# Substitutions in a minibinder against an ABC transporter ATP-binding protein

A phenylalanine on a helix of the target, a bacterial ABC transporter ATP-binding protein, marks a hydrophobic patch bordered by charged side chains. A 65-residue minibinder meets this site with its second and third helices. All structures and binding outcomes here are computed, and none comes from an experiment.

Target sequence: MIQINNLQKRFGEKTAVNIDNYLISQGDMLGLVGNNGAGKTTLFRLILDLLQADRGNVTINDIDVSQSEDWKRFTGAFIDDGFLIDYLTPEEYFYFIGKMYGLKKEEVDERLVPFERFMNGEVIGQKKFIRNFSAGNKQKIGIISAMLHHPQLLILDEPFNFLDPSSQSIIKQLLQKYNEEHGATVIISSHNLNHTVDVCPRIALLEHGVIIRDIENENNSAEKELEAYFNVSVEEKVETENDTDEETPEEEQA

Starting binder: SVIEEASELIEEAKEVVAEAKEPNKDFMKEILEKLIKAKKDGKINRKKNEFFRWYVKFARLNAKQ

Predicted complex (target, then binder):
């Protein structure tokens, strides 16, 4: 499904991603774990051609992502709330996304039904713009919108952020079911190992832009193997408020 | 720069609008208007440019159908 070839991205003197060779197979359910700043979001942006690599390339189904847009037809992604048209209502946004992929309004309505418990009555029918929803409900809108066209590849950056425990449990079940029933390739990132251990049979640890571990997770076996790394890092981060997505050092950030 | 990138996206979106047929034309006009407004209001940032780039490029793919 995804082949990473000698991929390098630098911001000034700092190398944010440096991956020689990495394969994500069709049907994989992969957890990409690492501390904030490890390169998770930068890697996803390189895969999705939202960011241009300095060296190397990424292919999706043998399509170089920088040379064609065709892979977008079967790809769903949600990186952050920048992926929302926040002056639309959730319904207007879902219909807009559906139109991009050739779905009629009725088809979108049908595809929203499995997400009713996830939305918990707090998204549809609220008669307000997305920008006025909680961070948690914005997250739900973004995840759902990425799945409406039933993509063969689904990429979600920190999908558990801002969600309460019951919503986290529901989306974990929905993503596992989606991977199993559609045979879809699903990649999720988290700085919290427990979220990925719960859902992902394959876990990759990213540190300083390098994949340093790629392990099987059977019956939560990855938790013990990786826990020591995250316990030290979690203790250090508890004393800081700067626990956000990776920031680029480039001047082009607004 | 972020502003230069937004200007390039605006020009690309205008080309897609010119080539598109209904209903894609109306849809792309809406995106173009939203991008122009964001630039005019000084609300352009890296995240919004990434968002618009994705949809402008994907809309161009649909316009070729």
């Amino acid at each position: 499904m995804i082949q990473i070839n000698n991929l390098q991205k630098r911001f000034g003197e700092k190398t944010a991603v440096n991956i020689d060779n990495y394969l994500i197979s069709q049907g994989d359910m992969l957890g990409l774990v690492g501390n904030n700043g490890a390169g998770k979001t930068t890697l996803f942006r390189l895969i999705l051609d939202l960011l241009q690599a300095d060296r190397g390339n990424v292919t999706i189904n043998d399509i170089d992502v920088s040379q064609s847009e065709d892979w977008k037809r079967f790809t769903g992604a949600f990186i952050d709330d920048g992926f929302l048209i926040d002056y639309l209502t959730p319904e207007e946004y879902f219909y807009f996304i559906g139109k991009m992929y050739g779905l009629k309004k009725e088809e979108v309505d049908e595809r929203l039904v499995p997400f009713e418990r996830f939305m918990n009555g707090e998204v549809i029918g609220q008669k307000k713009f997305i920008r006025n929803f909680s961070a948690g409900n914005k997250q739900k809108i973004g995840i759902i919108s990425a799945m409406l066209h039933h993509p063969q590849l689904l990429i979600l950056d920190e999908p558990f952020n801002f969600l309460d425990p019951s919503s986290q449990s529901i989306i974990k079940q929905l993503l596992q079911k989606y991977n199993e029933e559609h045979g879809a390739t699903v990649i999720i990132s988290s700085h919290n190992l427990n979220h990925t251990v719960d859902v992902c049979p394959r876990i990759a640890l990213l540190e300083h832009g390098v994949i340093i571990r790629d392990i099987e997770n059977e019956n939560n076996s990855a938790e013990k193997e990786l826990e020591a790394y995250f316990n030290v890092s979690v203790e250090e981060k508890v004393e800081t408020e700067n626990d956000t997505d990776e920031e680029t050092p480039e001047e082009e950030q607004a | 720069s972020v502003i230069e990138e937004a200007s390039e996206l605006i020009e690309e979106a205008k080309e897609v609008v010119a080539e598109a047929k209904e209903p894609n034309k109306d849809f792309m006009k809406e995106i173009l208007e939203k991008l122009i407004k964001a630039k005019k209001d000084g609300k352009i940032n890296r995240k919004k440019n990434e968002f618009f780039r994705w949809y402008v490029k994907f809309a161009r793919l649909n316009a070729k159908q």

Every substitution is in the binder. Each mutant is made from and compared with the running best, initially the starting design, and its substitutions carry forward only if it takes over that role.

## Val2→Phe and Trp54→Val

What happens when Val2, with no steady target contact, becomes phenylalanine, and Trp54, lying against target Leu48, Trp71 and Lys72, becomes valine?

Predicted binding is much weaker, and the binder cannot be placed reliably. Losing the broad ring from helix 3 is the likelier cause, although the substitutions are not tested separately.

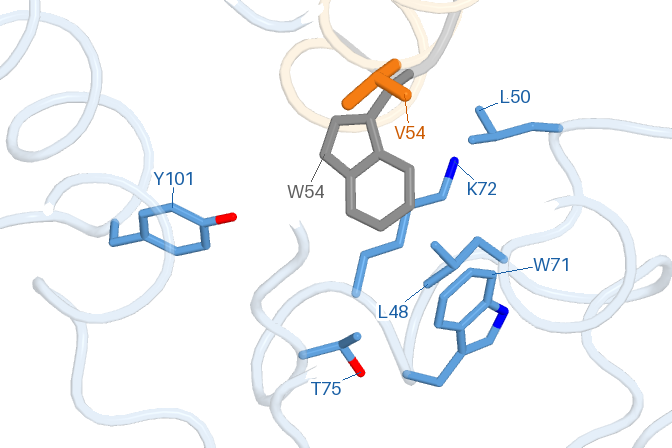
Trp54→Val laid onto the earlier pose, with the old side chain gray, the new one orange and target residues, including Leu48, Trp71 and Lys72, blue. The close-ups each come from a single predicted structure, whose polar contacts are dashed; the text counts only contacts that most of the models share.

## Ile31→Val

Ile31 in helix 2 rests against target Phe96, so what does shortening it to valine do?

The modelled interaction stays about the same. Valine still reaches Phe96, as binder Glu30 now does, which suggests that the missing methyl group is dispensable.

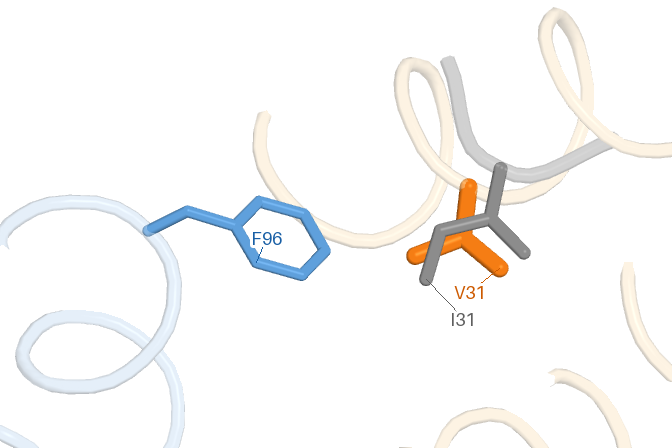
Ile31→Val beside target Phe96.

## Ser1→Lys

Does it matter if Ser1, which has no lasting target contact, becomes lysine?

Predicted binding hardly changes, and lysine finds no partner either. Binder Lys34 loses contact with target Tyr87, and binder Arg53 with target Leu50, at no evident cost.

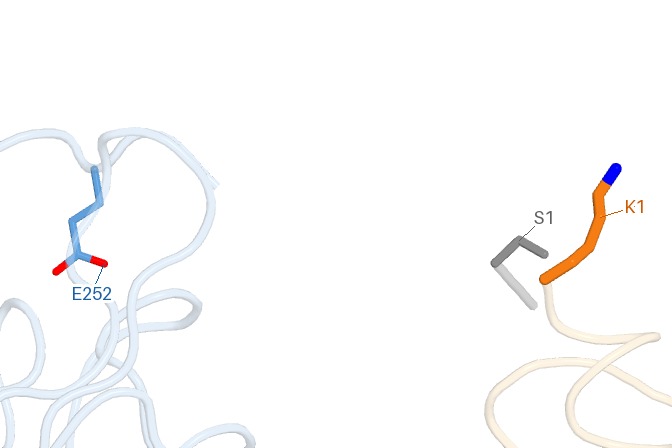
Ser1→Lys with target Glu252.

## Val2→Glu and Lys48→Trp

What if Val2 in helix 1 becomes glutamate while Lys48, grazing target Asp81, Gly82, Leu84 and Asp86, becomes tryptophan?

The modelled interaction gets weaker, and no dependable arrangement emerges. A bulky ring may suit this acidic stretch less than lysine does, but position 2 could also be responsible.

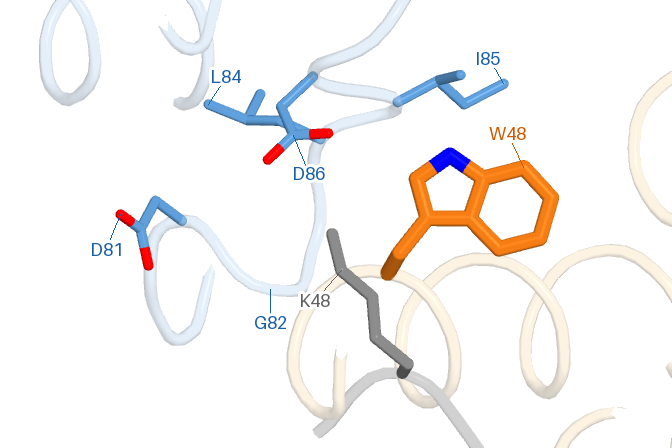
Lys48→Trp near target Asp81, Gly82, Leu84 and Asp86.

## Phe27→Leu

How does leucine compare with Phe27, which sits in helix 2 against target Phe96, Lys99 and Met100?

Predicted binding is much stronger, and this mutant becomes the running best. Leu27 keeps the Lys99 and Met100 contacts. Target Lys99 gains a salt bridge with binder Asp26 and a contact with binder Glu30, while binder Ile31 reaches target Met100. The smaller side chain probably lets the helix settle more comfortably.

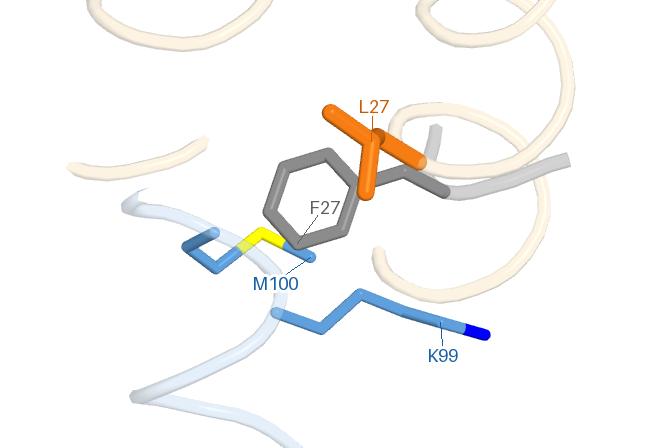
Phe27→Leu by target Lys99 and Met100, with the old binder laid onto the new pose.

## Leu27→Ala and Arg53→Lys

What follows when Leu27, touching target Lys99 and Met100, becomes alanine, and Arg53, hydrogen-bonded to the backbone of target Asp49 and Leu50, becomes lysine?

The modelled interaction gets far weaker. Ala27 retains both neighbours, while Lys53 holds no steady contact. Reduced hydrophobic burial, lost hydrogen bonds or both could explain the drop.

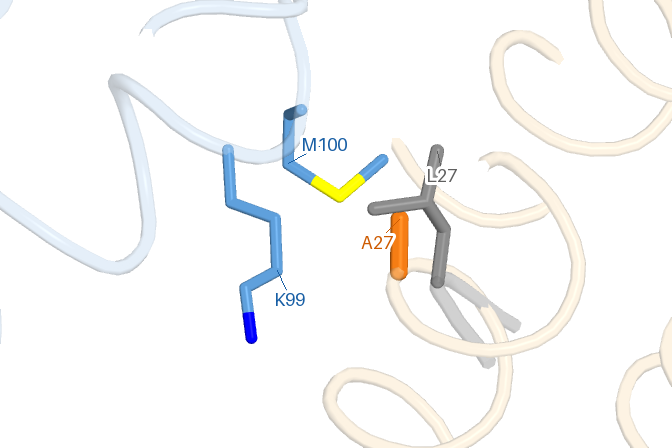
Leu27→Ala beside target Lys99 and Met100.

## Lys37→Arg, Lys47→Arg and Phe58→Trp

Lys37 touches target Tyr87, Lys47 pairs with target Asp80, and Phe58 meets target Lys72, Arg73 and Tyr101. How do two arginines and a tryptophan fare in their places?

Predicted binding is weaker. Those contacts persist, but Arg47 approaches target Arg45, and binder Leu61 leaves target Arg73. Repulsion between positions 47 and 45 is one plausible contributor.

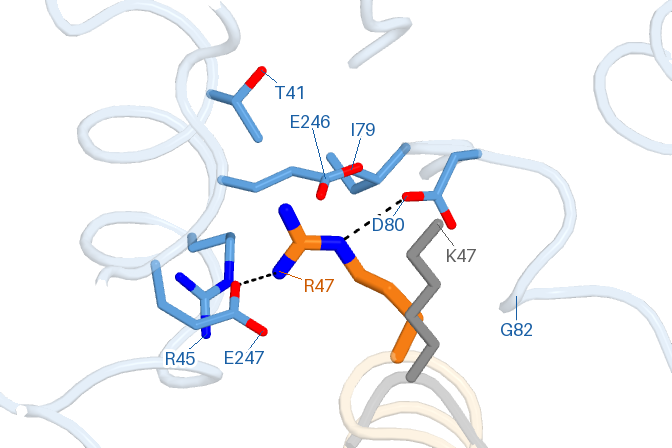
Lys47→Arg among target Arg45, Asp80 and Gly82.

## Lys34→Leu and Tyr55→Leu

Lys34 lies among target Ile85, Tyr87, Leu88 and Phe96, while Tyr55 touches target Ile97 and Met100 and hydrogen-bonds to Tyr101. What does leucine at both positions do?

Little changes in predicted binding. Leu34 keeps the same neighbours, and Leu55 meets target Phe96 and Met100. A salt bridge forms between binder Lys48 and target Asp86 as the one from binder Asp26 disappears, so gains and losses may cancel.

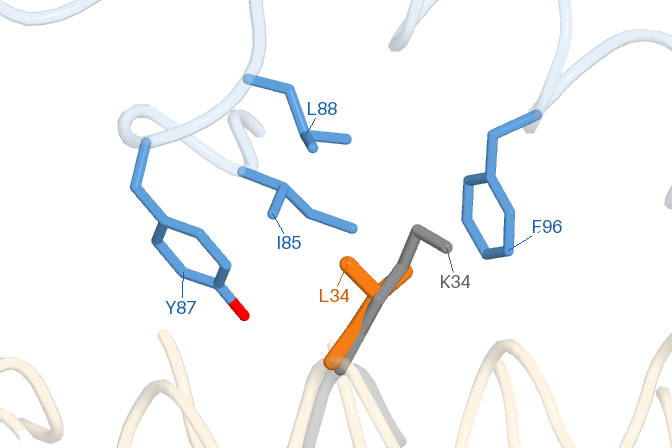
Lys34→Leu among target Ile85, Tyr87, Leu88 and Phe96.

## Ile31→Leu and Lys34→Leu

What if Lys34→Leu comes instead with leucine in place of Ile31, which contacts target Phe96 and Met100?

The modelled interaction gets stronger, and both substitutions enter the running best. Leu31 keeps only Phe96, while Leu34 preserves its position's contacts, including a backbone hydrogen bond with target Tyr87. Binder Leu27 now reaches Phe96 and binder Ala38 reaches Tyr87. Together the leucines seem to match this nonpolar surface better.

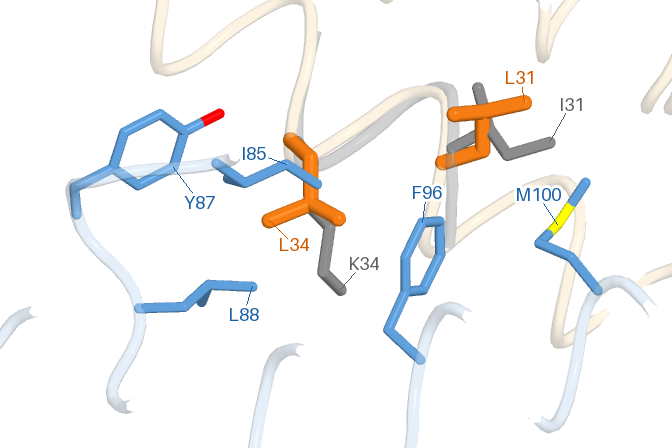
Lys34→Leu and Ile31→Leu with target Ile85, Tyr87, Leu88, Phe96 and Met100.

## Lys43→Leu and Tyr55→Leu

How do leucines serve in place of loop residue Lys43, near target Arg131, and Tyr55, still against target Ile97, Met100 and Tyr101?

Predicted binding is stronger, making this the running best. Leu43 rests on target Tyr87, while Leu55 only brushes the target. Binder Lys48 pairs with target Asp86, and binder Phe52 meets target Ile85. Relief of charge repulsion at position 43 may help, though neither substitution is tested alone.

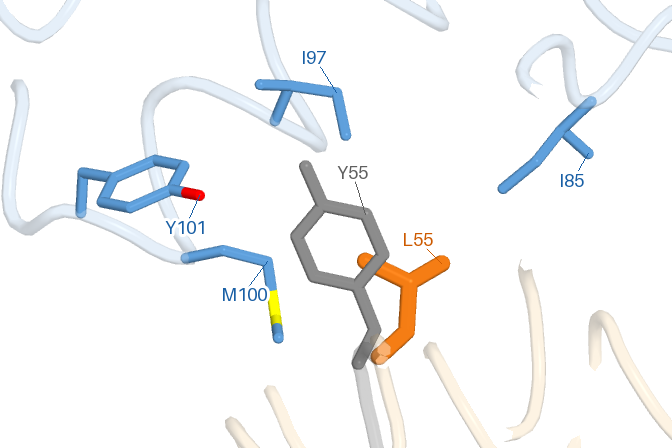
Tyr55→Leu near target Ile85, Ile97, Met100 and Tyr101.

## Glu30→Tyr and Arg46→Glu

Glu30 touches target Phe96 and pairs with target Lys99, whereas Arg46 has no steady partner. What comes of making them tyrosine and glutamate?

The modelled interaction is essentially unchanged. Tyr30 keeps Phe96 without the salt bridge, and Glu46 remains unengaged. That bridge appears replaceable.

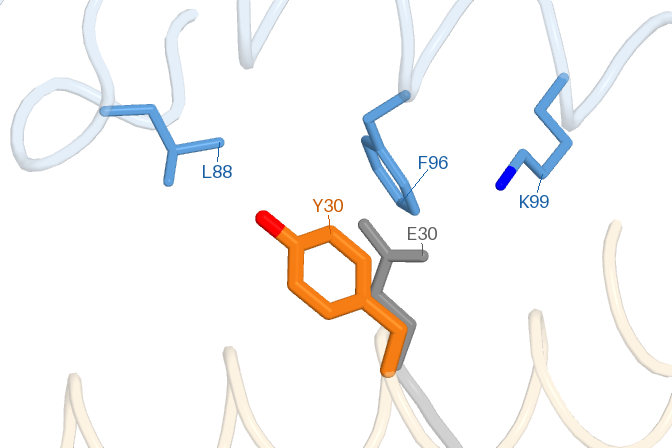
Glu30→Tyr with target Leu88, Phe96 and Lys99.

## Phe58→Asp

What is the effect of aspartate in place of Phe58, whose ring lies against target Lys72, Arg73, Met100 and Tyr101?

Predicted binding holds roughly level. Asp58 contacts only Lys72, forming a salt bridge that may compensate for the lost packing.

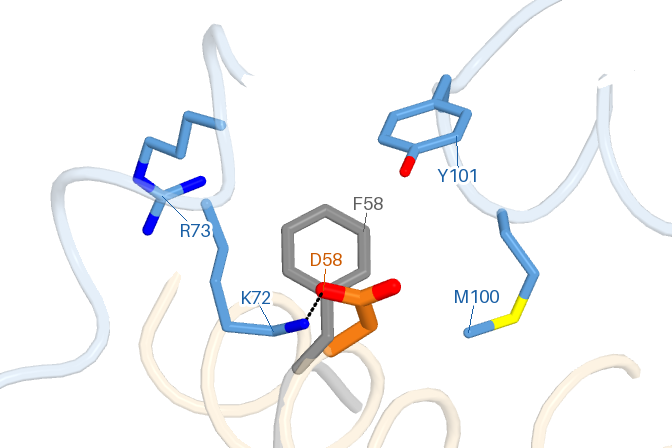
Phe58→Asp beside target Lys72, Arg73, Met100 and Tyr101.

## Ala38→Lys, Glu50→Arg and Leu61→Pro

Ala38 touches target Tyr87, Glu50 pairs with target Arg45, and Leu61 meets target Glu69, Asp70 and Arg73. What happens with lysine, arginine and proline, respectively?

The result is much weaker predicted binding. Lys38 keeps Tyr87, Arg50 puts positive charge beside Arg45, and Pro61 has no steady contact. Repulsion and a proline-distorted helix 3 are both plausible causes.

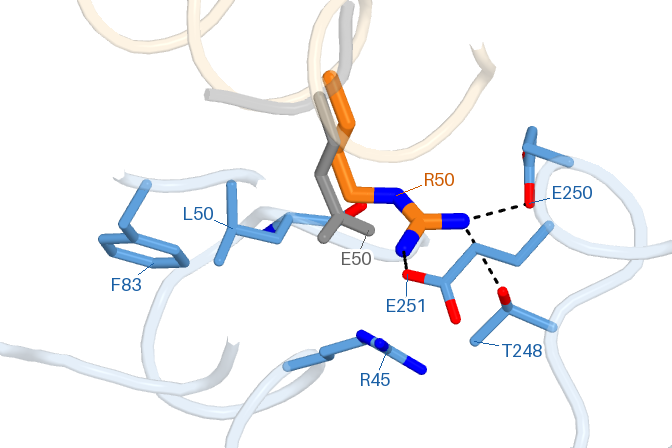
Glu50→Arg near target Arg45, Leu50 and Phe83.

## Leu35→Gln and Trp54→Tyr

What if Leu35, skimming target Tyr87, becomes glutamine, and Trp54, against target Leu50 and Lys72, becomes tyrosine?

The modelled interaction remains much as before. Gln35 stays peripheral, while Tyr54 keeps both neighbours and adds target Trp71. Another aromatic ring apparently fills this space adequately.

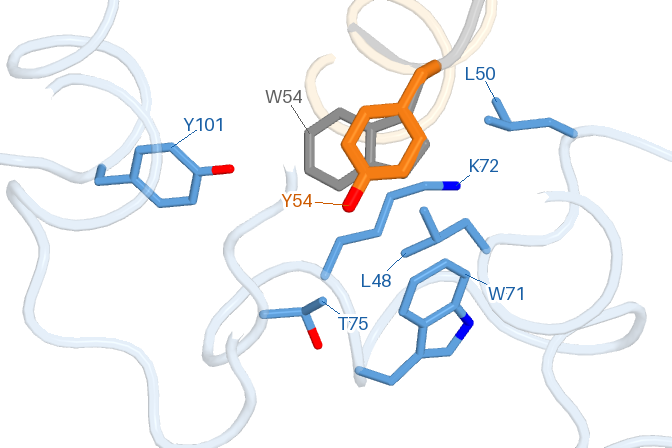
Trp54→Tyr among target Leu50, Trp71 and Lys72.

## Ser1→Thr and Leu55→Pro

How does the binder respond when unengaged Ser1 becomes threonine and Leu55, lightly touching target Ile85, Ile97 and Met100, becomes proline?

Predicted binding is far weaker, with no trustworthy placement on the target. Since position 1 tolerates lysine, suspicion falls on proline, which lacks the backbone amide hydrogen needed in the middle of helix 3.

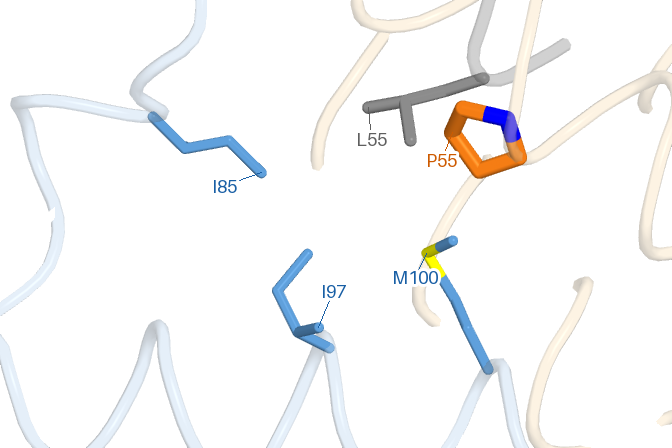
Leu55→Pro with target Ile85, Ile97 and Met100.

## Leu35→Gln, Glu50→Met and Asn62→Val

Leu35 grazes target Tyr87, Glu50 meets target Arg45 and Leu50, and Asn62 hydrogen-bonds to target Arg73 and the Met100 backbone. What do glutamine, methionine and valine bring?

The modelled interaction gets stronger, and all three join the running best. Met50 keeps both neighbours without a salt bridge, while Gln35 and Val62 make only glancing contact. Binder Trp54 gains backbone hydrogen bonds with target Leu48 and Lys72. Helix 3 may sit better, but no single substitution can take the credit.

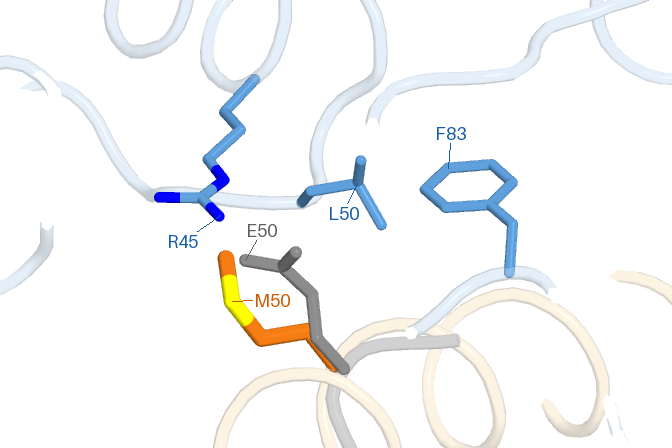
Glu50→Met beside target Arg45, Leu50 and Phe83.

## Glu30→Tyr, Lys48→Val and Phe58→Leu

Glu30 and Lys48 pair with target Lys99 and Asp86, respectively, and Phe58 touches target Lys72, Arg73, Met100 and Tyr101. How do tyrosine, valine and leucine compare?

There is no clear shift in predicted binding. Both salt bridges vanish and Leu58 loses Arg73, but binder Phe51 gains target Leu84 and Ile85, perhaps offsetting the losses.

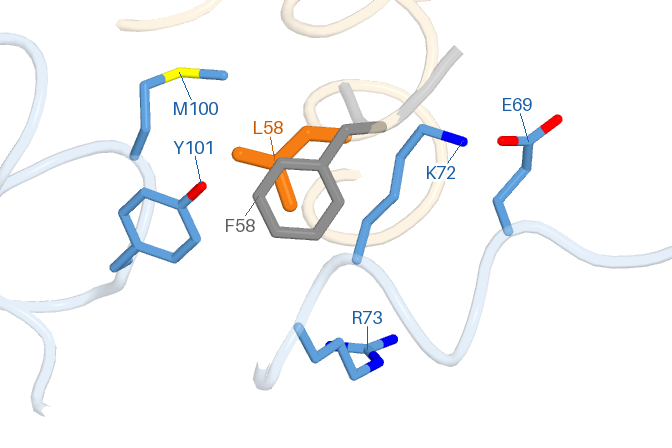
Phe58→Leu near target Lys72, Arg73, Met100 and Tyr101.

## Trp54→Tyr

What does tyrosine alone do in place of Trp54, which now touches target Leu50, Trp71 and Lys72 and makes backbone hydrogen bonds with Leu48 and Lys72?

The modelled interaction is about as strong as before. Tyr54 gives up the hydrogen bonds but lies against all these residues, suggesting that ring packing matters more here.

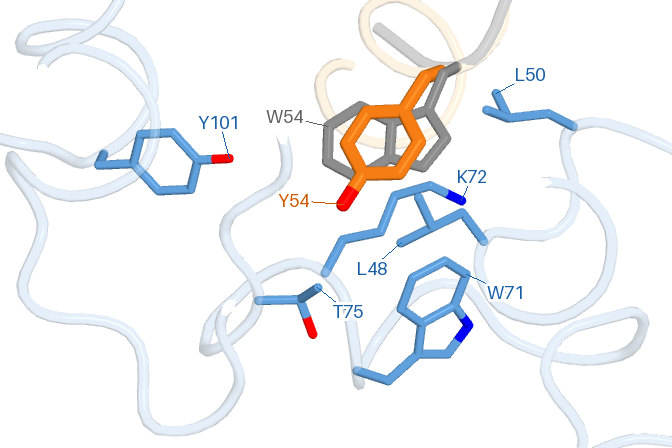
Trp54→Tyr with target Leu48, Leu50, Trp71 and Lys72.

## Which design is best overall?

The best carries Phe27→Leu, Ile31→Leu, Lys34→Leu, Leu35→Gln, Lys43→Leu, Glu50→Met, Tyr55→Leu and Asn62→Val. Its predicted binding is much stronger than the starting design's, and its interface is modelled with confidence.

Final binder: SVIEEASELIEEAKEVVAEAKEPNKDLMKELLELQIKAKKDGLINRKKNMFFRWLVKFARLVAKQ

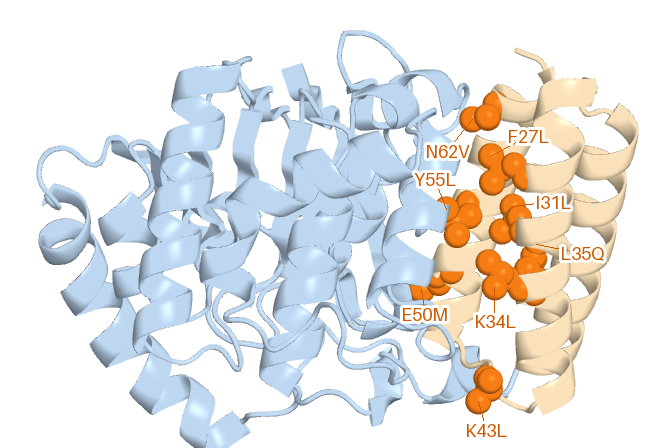
The whole final complex, target pale blue and binder pale orange, with side chains that differ from the start as orange spheres.

## What does this target want from a binder?

The predictions favor medium-sized hydrophobic side chains along helix 2. Leucines at binder positions 27, 31 and 34 surround target Phe96 and extend to Met100 and Tyr87, where binder Leu43 joins them. Only Leu27 shows its benefit in isolation.

On helix 3, they favor an aromatic ring at 54, either tryptophan or tyrosine, against target Leu50, Trp71 and Lys72. Binder Phe51 and Phe52 add packing, Lys47 and Lys48 face target aspartates, and methionine fits at 50. Position 58 is permissive, accepting aspartate and, in combination, leucine.

They disfavor proline within helix 3 and, judging from combined substitutions, arginine near target Arg45, tryptophan at 48, small side chains at 27 or 54, and possibly the replacement of Arg53.